Hemoglobin subunit beta from Mustelus griseus presents a chemically mixed site: its helices and connecting loops put acidic and basic side chains right beside hydrophobic ones. A binder has to cover that surface without leaving buried charges unpaired.

Target sequence: MVHWTQEERDEISKTFQGTDMKTVVTQALDRMFKVYPWTNRYFQKRTDFRSSIHAGIVVGALQDAVKHMDDVKTLFKDLSKKHADDLHVDPGSFHLLTDCIIVELAYLRKDCFTPHIQGIWDKFFEVVIDAISKQYH

Starting antibody Fv: VH: QVQLVQSGAEVKKPGASVKVSCKAFGYTFTTSEIHWVRQAPGQGLEWVGWIYPNNGRTRYAQKFQGRVTMTRDTSISTAYMELSRLRSDDTAVYYCARSELFSLGETYSWGQGTMVTVSS VL: DIQMTQSPSSVSASVGDRVTIACQASQYIIGLLNWYQQRPGKAPQLLIYAADVLASGVPSRFSGSGSGTDFTLTINSLQPEDFATYYCQQYNIPPYTFGGGTKLEIK

The predicted pose of the binder on its target:
């Protein structure tokens, strides 16, 4: 069981309430495709792919993880293969996406994105990645 | 197939309480929020709150805070909404709805609704 | 609370028409917005989530768009089964408020 302080909960929740996370994740996906070009192959096979649509799915999954931070493993337990493909949650690719999300948050928040706040977000993404990775075989 | 089956219609007097049940079929009950939404006759939809059945956590709209209690019994895959100190403007159809990882939306099911009528 | 304002409150249209329904939030939301269809006497059904993602089993003639405070549901080539009431709902900040509804009637 991962332990969360009230400060950690408040910072994560505050970001979703005060930041355009759909735009952040859209920009993070575009960054990921440029920084890690091989990741683009996972998405180019899809006839309906648009970064903004995919970003909406990712943001929704992250919001659910924020709402249920103490129970992320159970939250993703029944994640279907199709939902996993829509999230693009190949373990190797998802941590690259969360790294890019961190970069876009740092760019947006500037001095407010301190090393302490980054640590909180790194911890949150580690928990999410671990929960999602356990659904793959 | 996912299905939510609600308890039958209720007629109550002002000041009483009502408890509506919502029994879930066809999925793992504990992994999805159950939302409650009401609709007064001829009116739009109004969000009441949610319960997360795995741990029993709830969030209520401020309008209902202090009058609504949402619970669940995971052994029978059933969610409940209890509304106390009823008044005539609580007359509405009350729906439960399953929200499977809300943003992944692929399966999203509503119960059939429970009419609650508050009259003297 | 975030107020969701739908327009128009009703619209008359013919089979085959293109219809656009607007939803405006009283403050910025992050694109976590649903669209629902409700037929008379029935529970609502999800059409669109995350502003622009089509729910499973929903015909491709439905589409959503928008960001920030302004969102749109578009129905291309109306079918007889599309005559219903449509609601938007924000799910960014509780209470997860709905718009007032738009009744789509046959002309």
């Amino acid at each position: 069981m991962v332990h969360w302080t009230q400060e950690e909960r408040d910072e994560i929740s505050k970001t979703f309430q005060g930041t355009d996370m759909k735009t952040v994740v859209t920009q993070a996906l575009d960054r990921m495709f440029k920084v890690y070009p091989w990741t683009n192959r996972y998405f180019q096979k899809r006839t309906d792919f648009r970064s903004s649509i995919h970003a909406g799915i990712v943001v929704g999954a992250l919001q659910d993880a924020v709402k249920h931070m103490d129970d992320v493993k159970t939250l993703f337990k029944d994640l279907s293969k199709k939902h996993a493909d829509d999230l693009h949650v190949d373990p190797g690719s998802f941590h690259l996406l969360t790294d890019c999300i961190i970069v876009e948050l740092a760019y947006l928040r500037k001095d407010c994105f301190t090393p302490h706040i980054q640590g909180i977000w790194d911890k949150f993404f580690e928990v999410v990645i671990d929960a999602i990775s356990k659904q793959y075989h | 197939q996912v299905q939510l089956v609600q308890s039958g219609a209720e007629v109550k007097k002002p000041g009483a309480s009502v408890k509506v049940s919502c029994k879930a079929f066809g999925y793992t009950f504990t992994t999805s929020e159950i939302h409650w939404v009401r609709q007064a006759p001829g009116q739009g939809l109004e969000w009441v709150g949610w319960i997360y059945p795995n741990n029993g956590r709830t969030r209520y709209a401020q309008k209902f805070q202090g009058r609504v209690t949402m619970t669940r019994d995971t052994s029978i895959s059933t969610a409940y909404m209890e509304l106390s100190r009823l008044r005539s403007d609580d007359t509405a159809v009350y729906y439960c709805a399953r929200s499977e990882l809300f943003s992944l939306g692929e399966t999203y099911s509503w119960g059939q609704g429970t009419m609650v009528t508050v009259s003297s | 609370d975030i107020q969701m304002t739908q327009s128009p409150s009703s619209v008359s249209a013919s089979v085959g028409d293109r219809v656009t329904i607007a939803c405006q939030a009283s403050q910025y939301i992050i694109g976590l917005l649903n669209w629902y269809q409700q037929r008379p006497g029935k529970a609502p059904q999800l059409l669109i989530y995350a502003a622009d993602v089509l729910a499973s089993g929903v015909p491709s003639r439905f589409s959503g768009s928008g960001s920030g405070t302004d969102f749109t549901l578009t129905i291309n080539s109306l079918q007889p089964e599309d005559f219903a009431t449509y609601y938007c709902q924000q799910y960014n900040i509780p209470p997860y408020t709905f718009g007032g509804g738009t009744k789509l009637e046959i002309k």

All structures and binding outcomes here were computed predictions, not measurements. H: and L: mark the binder's heavy and light chains, unprefixed residues belong to the target, and numbering is sequential along each chain. Each variant was built on the incumbent, the best design so far.

### Variant 1

Carrying H:Phe102Asn/L:Asn92Phe, the modelled complex appeared about as stable as the starting one. In CDR-H3, H:Asn102 kept the backbone hydrogen bond to Asp64, added another and packed against Ala61 and Phe76. In CDR-L3, L:Phe92 turned a marginal contact into packing on Phe16 and Gln17. Contacts were also lost elsewhere, and neither change was kept.

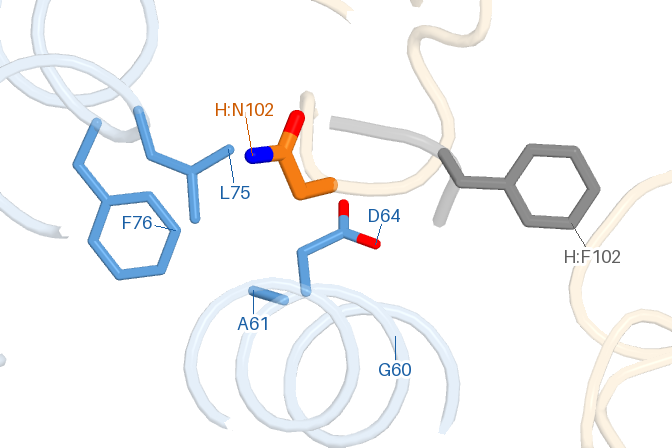
H:Phe102Asn near Ala61, Asp64 and Phe76, with the old side chain gray, the new one orange and target residues blue. Only one of the repeated predictions is pictured each time, with dashes for its possible hydrogen bonds; the description keeps to bonds found in a majority of the models.

### Variant 2

There was reason to expect stronger binding from H:Thr31Asn/H:Phe102Leu, which became the incumbent. H:Leu102 retained the backbone bond to Asp64 and settled against Ala61, Leu75, Phe76 and Leu79, while H:Asn31 in CDR-H1 only grazed Asp78. Leucine's fit to this hydrophobic patch is a plausible explanation, though neither change was tested alone.

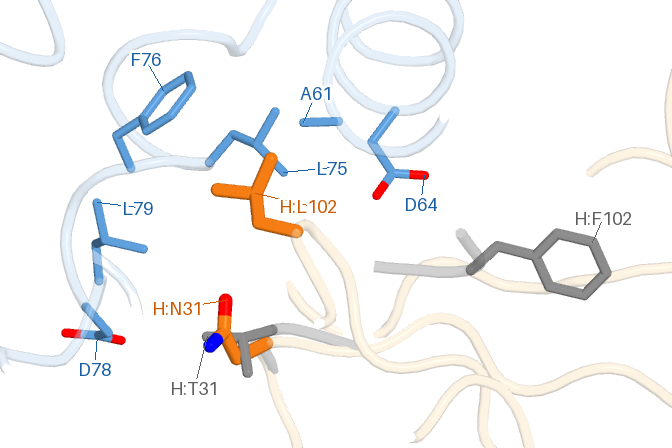
H:Phe102Leu and H:Thr31Asn with Ala61, Leu75, Phe76, Asp78 and Leu79.

### Variant 3

Incorporating H:Asn31Gly/H:Asn54Lys/L:Val53Ile was predicted to reduce affinity, so the incumbent stayed. H:Lys54 in CDR-H2 gained a salt bridge to Asp71, but neighbouring H:Asn55 lost its hydrogen bond to that residue. The other two positions gave up faint contacts with Asp78 and Ile53. The new charge pair apparently could not offset the combined cost.

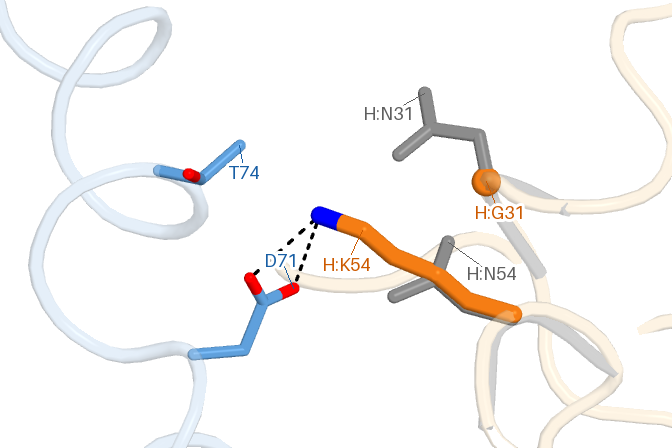
H:Asn54Lys and H:Asn31Gly with Asp71 and Thr74.

### Variant 4

When H:Asn54Lys/L:Asp52Asn/L:Tyr91Ser was introduced, the predicted complex was far weaker, and the variant was dropped. No reliable pose emerged to inspect. In the incumbent, L:Asp52 in CDR-L2 formed a salt bridge with Lys22, and the L:Tyr91 backbone bonded to Gln63. Neutralising the aspartate or shrinking the tyrosine may have undermined the light chain's hold.

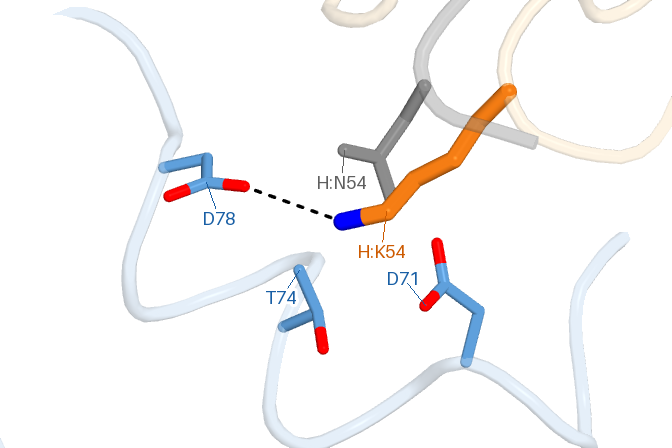
H:Asn54Lys with Asp71, Thr74 and Asp78.

### Variant 5

H:Glu100Tyr was probably a better binder, by prediction, and was carried forward. This CDR-H3 position only brushed Asp64 before and after, so direct packing explained little. Removing a negative charge near Asp64 may have helped, as may the restored hydrogen bonds from H:Thr28 to Asp78 and H:Asn54 to Asp71.

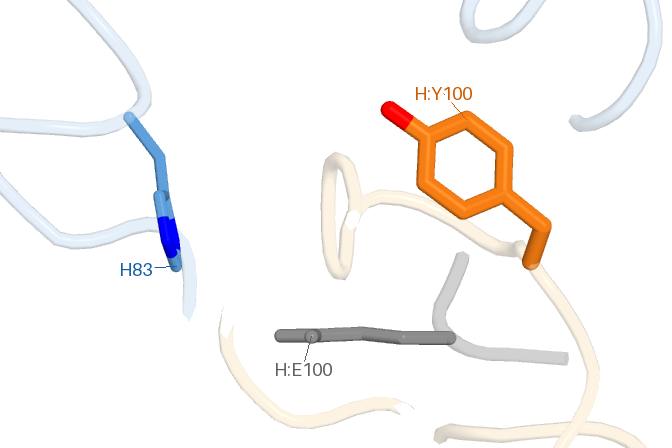
H:Glu100Tyr with His83.

### Variant 6

With H:Arg57Lys/H:Tyr100Gln/L:Ile30Phe, the modelled complex appeared far more stable, and all three changes were kept. In CDR-L1, L:Ile30 had touched Phe16, whereas L:Phe30 lay across Gly18, Thr19 and Asp20, where a flat ring could plausibly cover exposed backbone. H:Lys57 preserved arginine's hydrogen bond to the Lys67 backbone, and H:Gln100 had no persistent contact. The ring was the most visible difference, but the gain belonged to the set.

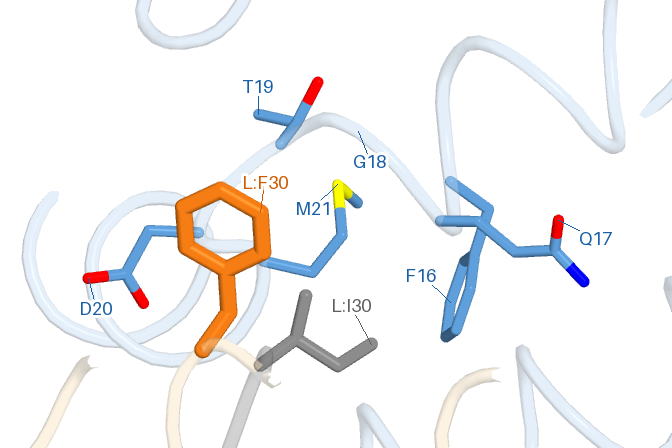
L:Ile30Phe beside the stretch from Phe16 to Met21.

### Variant 7

H:Asn31Gly/H:Leu102Val was expected to make binding neither stronger nor weaker, and was not retained. Valine traded Ala61, Leu75 and Phe76 for Ile57 and Gly60, while glycine loosened the contact with Thr74. New bonds from H:Thr28 and H:Arg98 to Asp78 may have compensated.

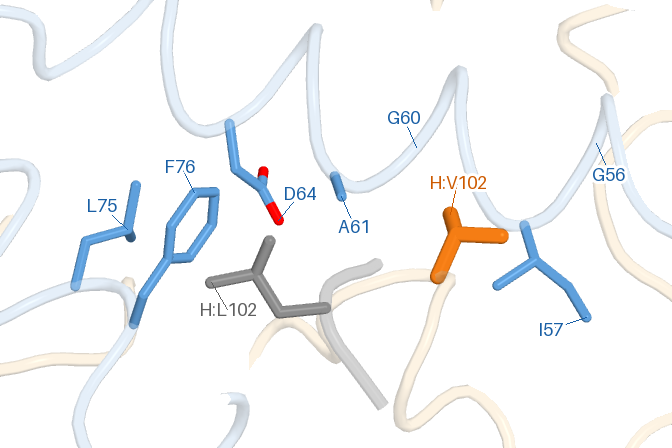
H:Leu102Val among Ile57, Gly60, Ala61, Leu75 and Phe76.

### Variant 8

Incorporating H:Leu104Phe left predicted affinity about the same, and leucine stayed. The ring kept this CDR-H3 position's contacts with Leu79 and Lys82 but lost Ile57, suggesting that extra bulk offered no advantage here.

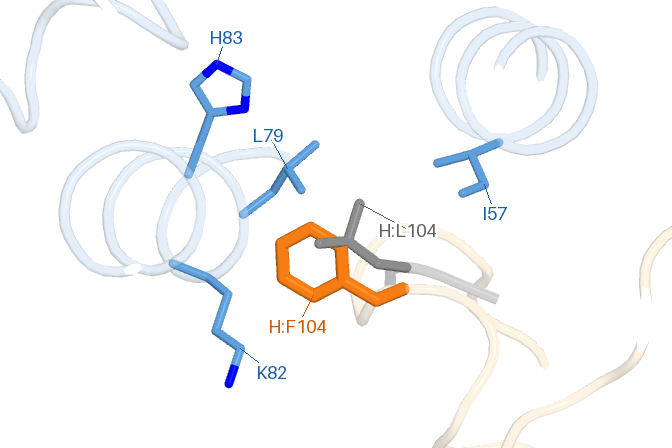
H:Leu104Phe with Ile57, Leu79, Lys82 and His83.

### Variant 9

When H:Lys57Glu/H:Leu102Phe went in, the computed complex was weaker, so both were discarded. H:Glu57 lost the bond to the Lys67 backbone, probably because a carboxylate cannot donate a hydrogen bond to a carbonyl. H:Phe102 left Leu75 and reached Leu79, His83 and Leu87. Either the lost bond or the shifted packing could have been responsible.

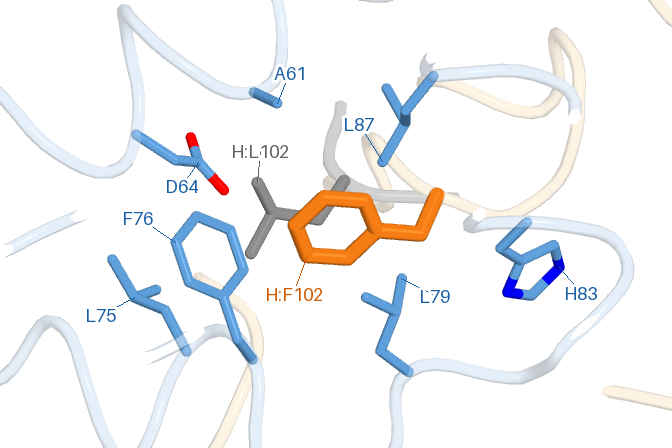
H:Leu102Phe among Ala61, Leu75, Phe76, Leu79, His83 and Leu87.

### Variant 10

The prediction for L:Phe30Ser was probably a slightly worse binder, and phenylalanine remained. Serine replaced packing across Gly18, Thr19 and Asp20 with a hydrogen bond to the Thr19 backbone, and H:Leu102 also slipped off Leu75 and Phe76. This single change supported a modest advantage for the ring over a small polar group.

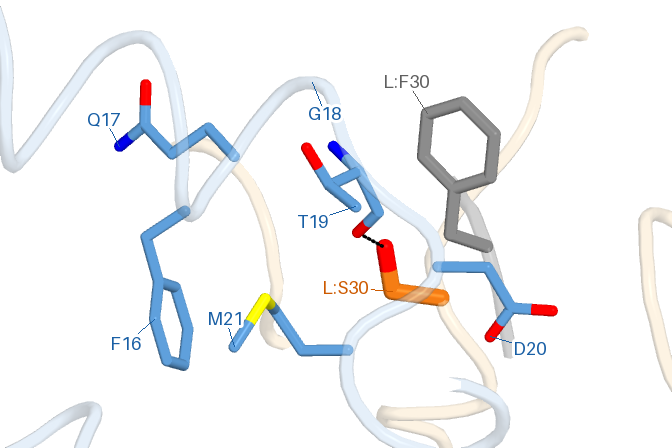
L:Phe30Ser beside Gly18, Thr19 and Asp20.

### Variant 11

Carrying H:Leu102Gly/L:Asp52Ser, the modelled complex appeared far less stable than the incumbent, which stood. The binder could not be placed with confidence. Glycine removed the side chain that had met Ala61, Leu75 and Phe76, and serine removed the charge paired with Lys22. Variant 4 had also lost L:Asp52, which implicated that salt bridge without isolating it.

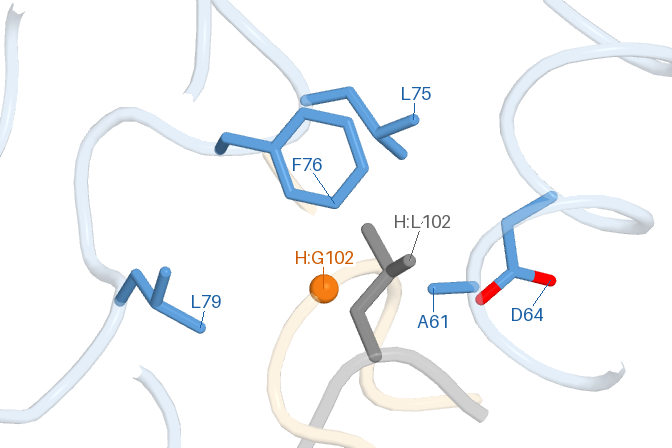
H:Leu102Gly with Ala61, Asp64, Leu75, Phe76 and Leu79.

### Variant 12

There was reason to expect essentially unchanged binding from H:Thr30Asp, and it was not adopted. This CDR-H1 threonine had only skimmed Thr74, and aspartate found no lasting partner. Elsewhere, new hydrogen bonds to Thr74, Leu75 and Asp78 may have balanced lost packing by H:Leu102.

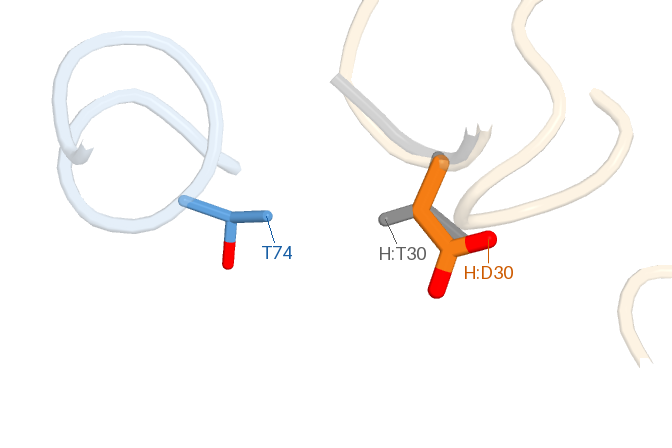
H:Thr30Asp with Thr74.

### Variant 13

Incorporating H:Lys57Asp/L:Phe30His/L:Leu32Met was predicted to lower affinity, and the set was rejected. Histidine kept the ring's packing and bonded to the Gln17 backbone, while methionine firmed up contacts with Phe16, Val59 and Gln63. H:Asp57, however, lost the bond to Lys67. As in variant 9, the acidic replacement was a reasonable but unproven suspect.

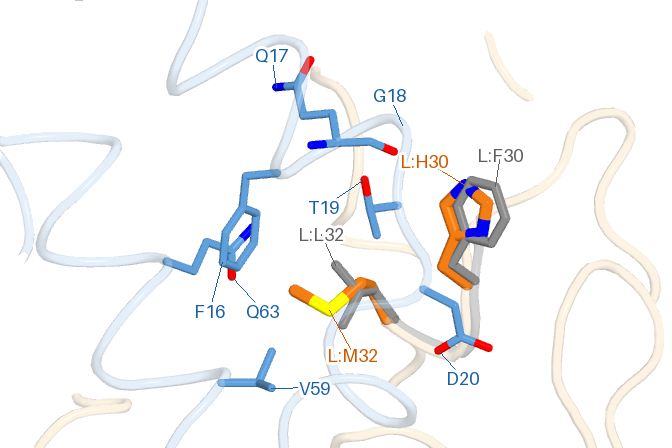
L:Phe30His and L:Leu32Met with Phe16 through Asp20, Val59 and Gln63.

### Variant 14

When H:Asn31Gly/L:Ile29Asp/L:Phe30Val was introduced, the predicted complex was weaker, leaving the incumbent in place. Valine reached Thr19 and Asp20 but not Gly18, and glycine again loosened the Thr74 contact. L:Ile29 and its replacement both lacked steady target contacts, so any harm there was presumably indirect, perhaps through the shape of CDR-L1.

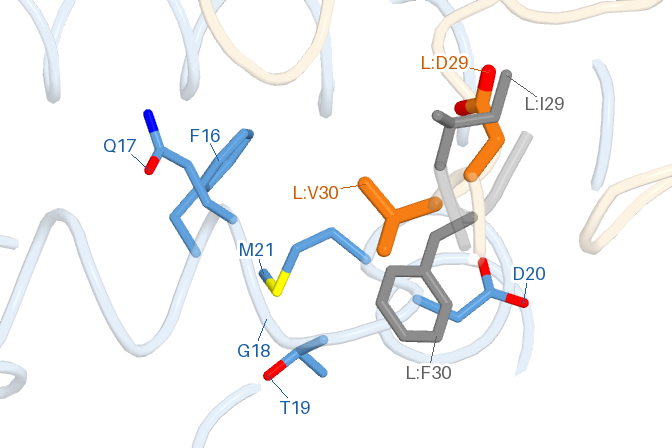
L:Phe30Val and L:Ile29Asp beside Phe16 through Met21.

### The final design and what the target wants

The best design overall was variant 6, predicted to bind far better than the start. Its accumulated changes were H:Thr31Asn/H:Arg57Lys/H:Glu100Gln/H:Phe102Leu/L:Ile30Phe.

Final sequence: VH: QVQLVQSGAEVKKPGASVKVSCKAFGYTFTNSEIHWVRQAPGQGLEWVGWIYPNNGKTRYAQKFQGRVTMTRDTSISTAYMELSRLRSDDTAVYYCARSQLLSLGETYSWGQGTMVTVSS VL: DIQMTQSPSSVSASVGDRVTIACQASQYIFGLLNWYQQRPGKAPQLLIYAADVLASGVPSRFSGSGSGTDFTLTINSLQPEDFATYYCQQYNIPPYTFGGGTKLEIK

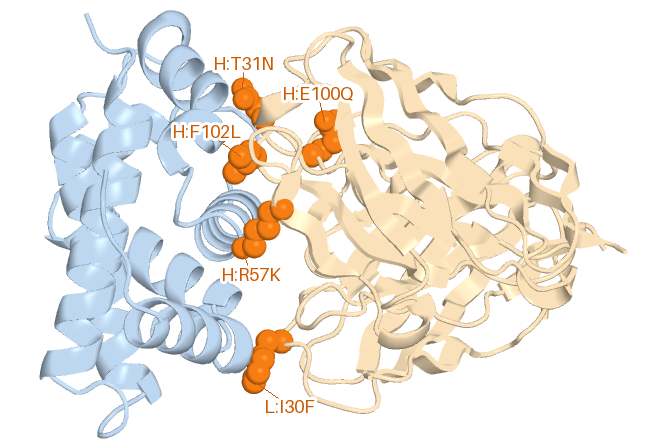
The whole final complex, with the target pale blue, the binder pale orange and side chains that differ from the start as orange spheres.

The predictions favored hydrophobic packing flanked by matched polar groups. In CDR-H3, that meant H:Leu102 against Ala61, Leu75 and Phe76, and H:Leu104 against Ile57, Leu79 and Lys82, with no evident benefit from aromatics at either position. Nearby, a neutral residue was preferred to H:Glu100.

On the light chain, they favored the L:Phe30 ring over Gly18 to Asp20 and the L:Asp52 carboxylate opposite Lys22, with CDR-L3 meeting Gln17 and Gln63. On the heavy chain, they favored a donor such as H:Lys57 for the Lys67 backbone. H:Glu33, H:Trp50 and H:Tyr52 covered Lys67, His68 and Asp71, but were never varied.

The changes to avoid, judging from variants that combined several, were removing L:Asp52's charge, cutting H:Leu102 to glycine, making H:Lys57 acidic and replacing H:Asn54 with lysine. Extra contacts alone did not reliably improve predicted binding.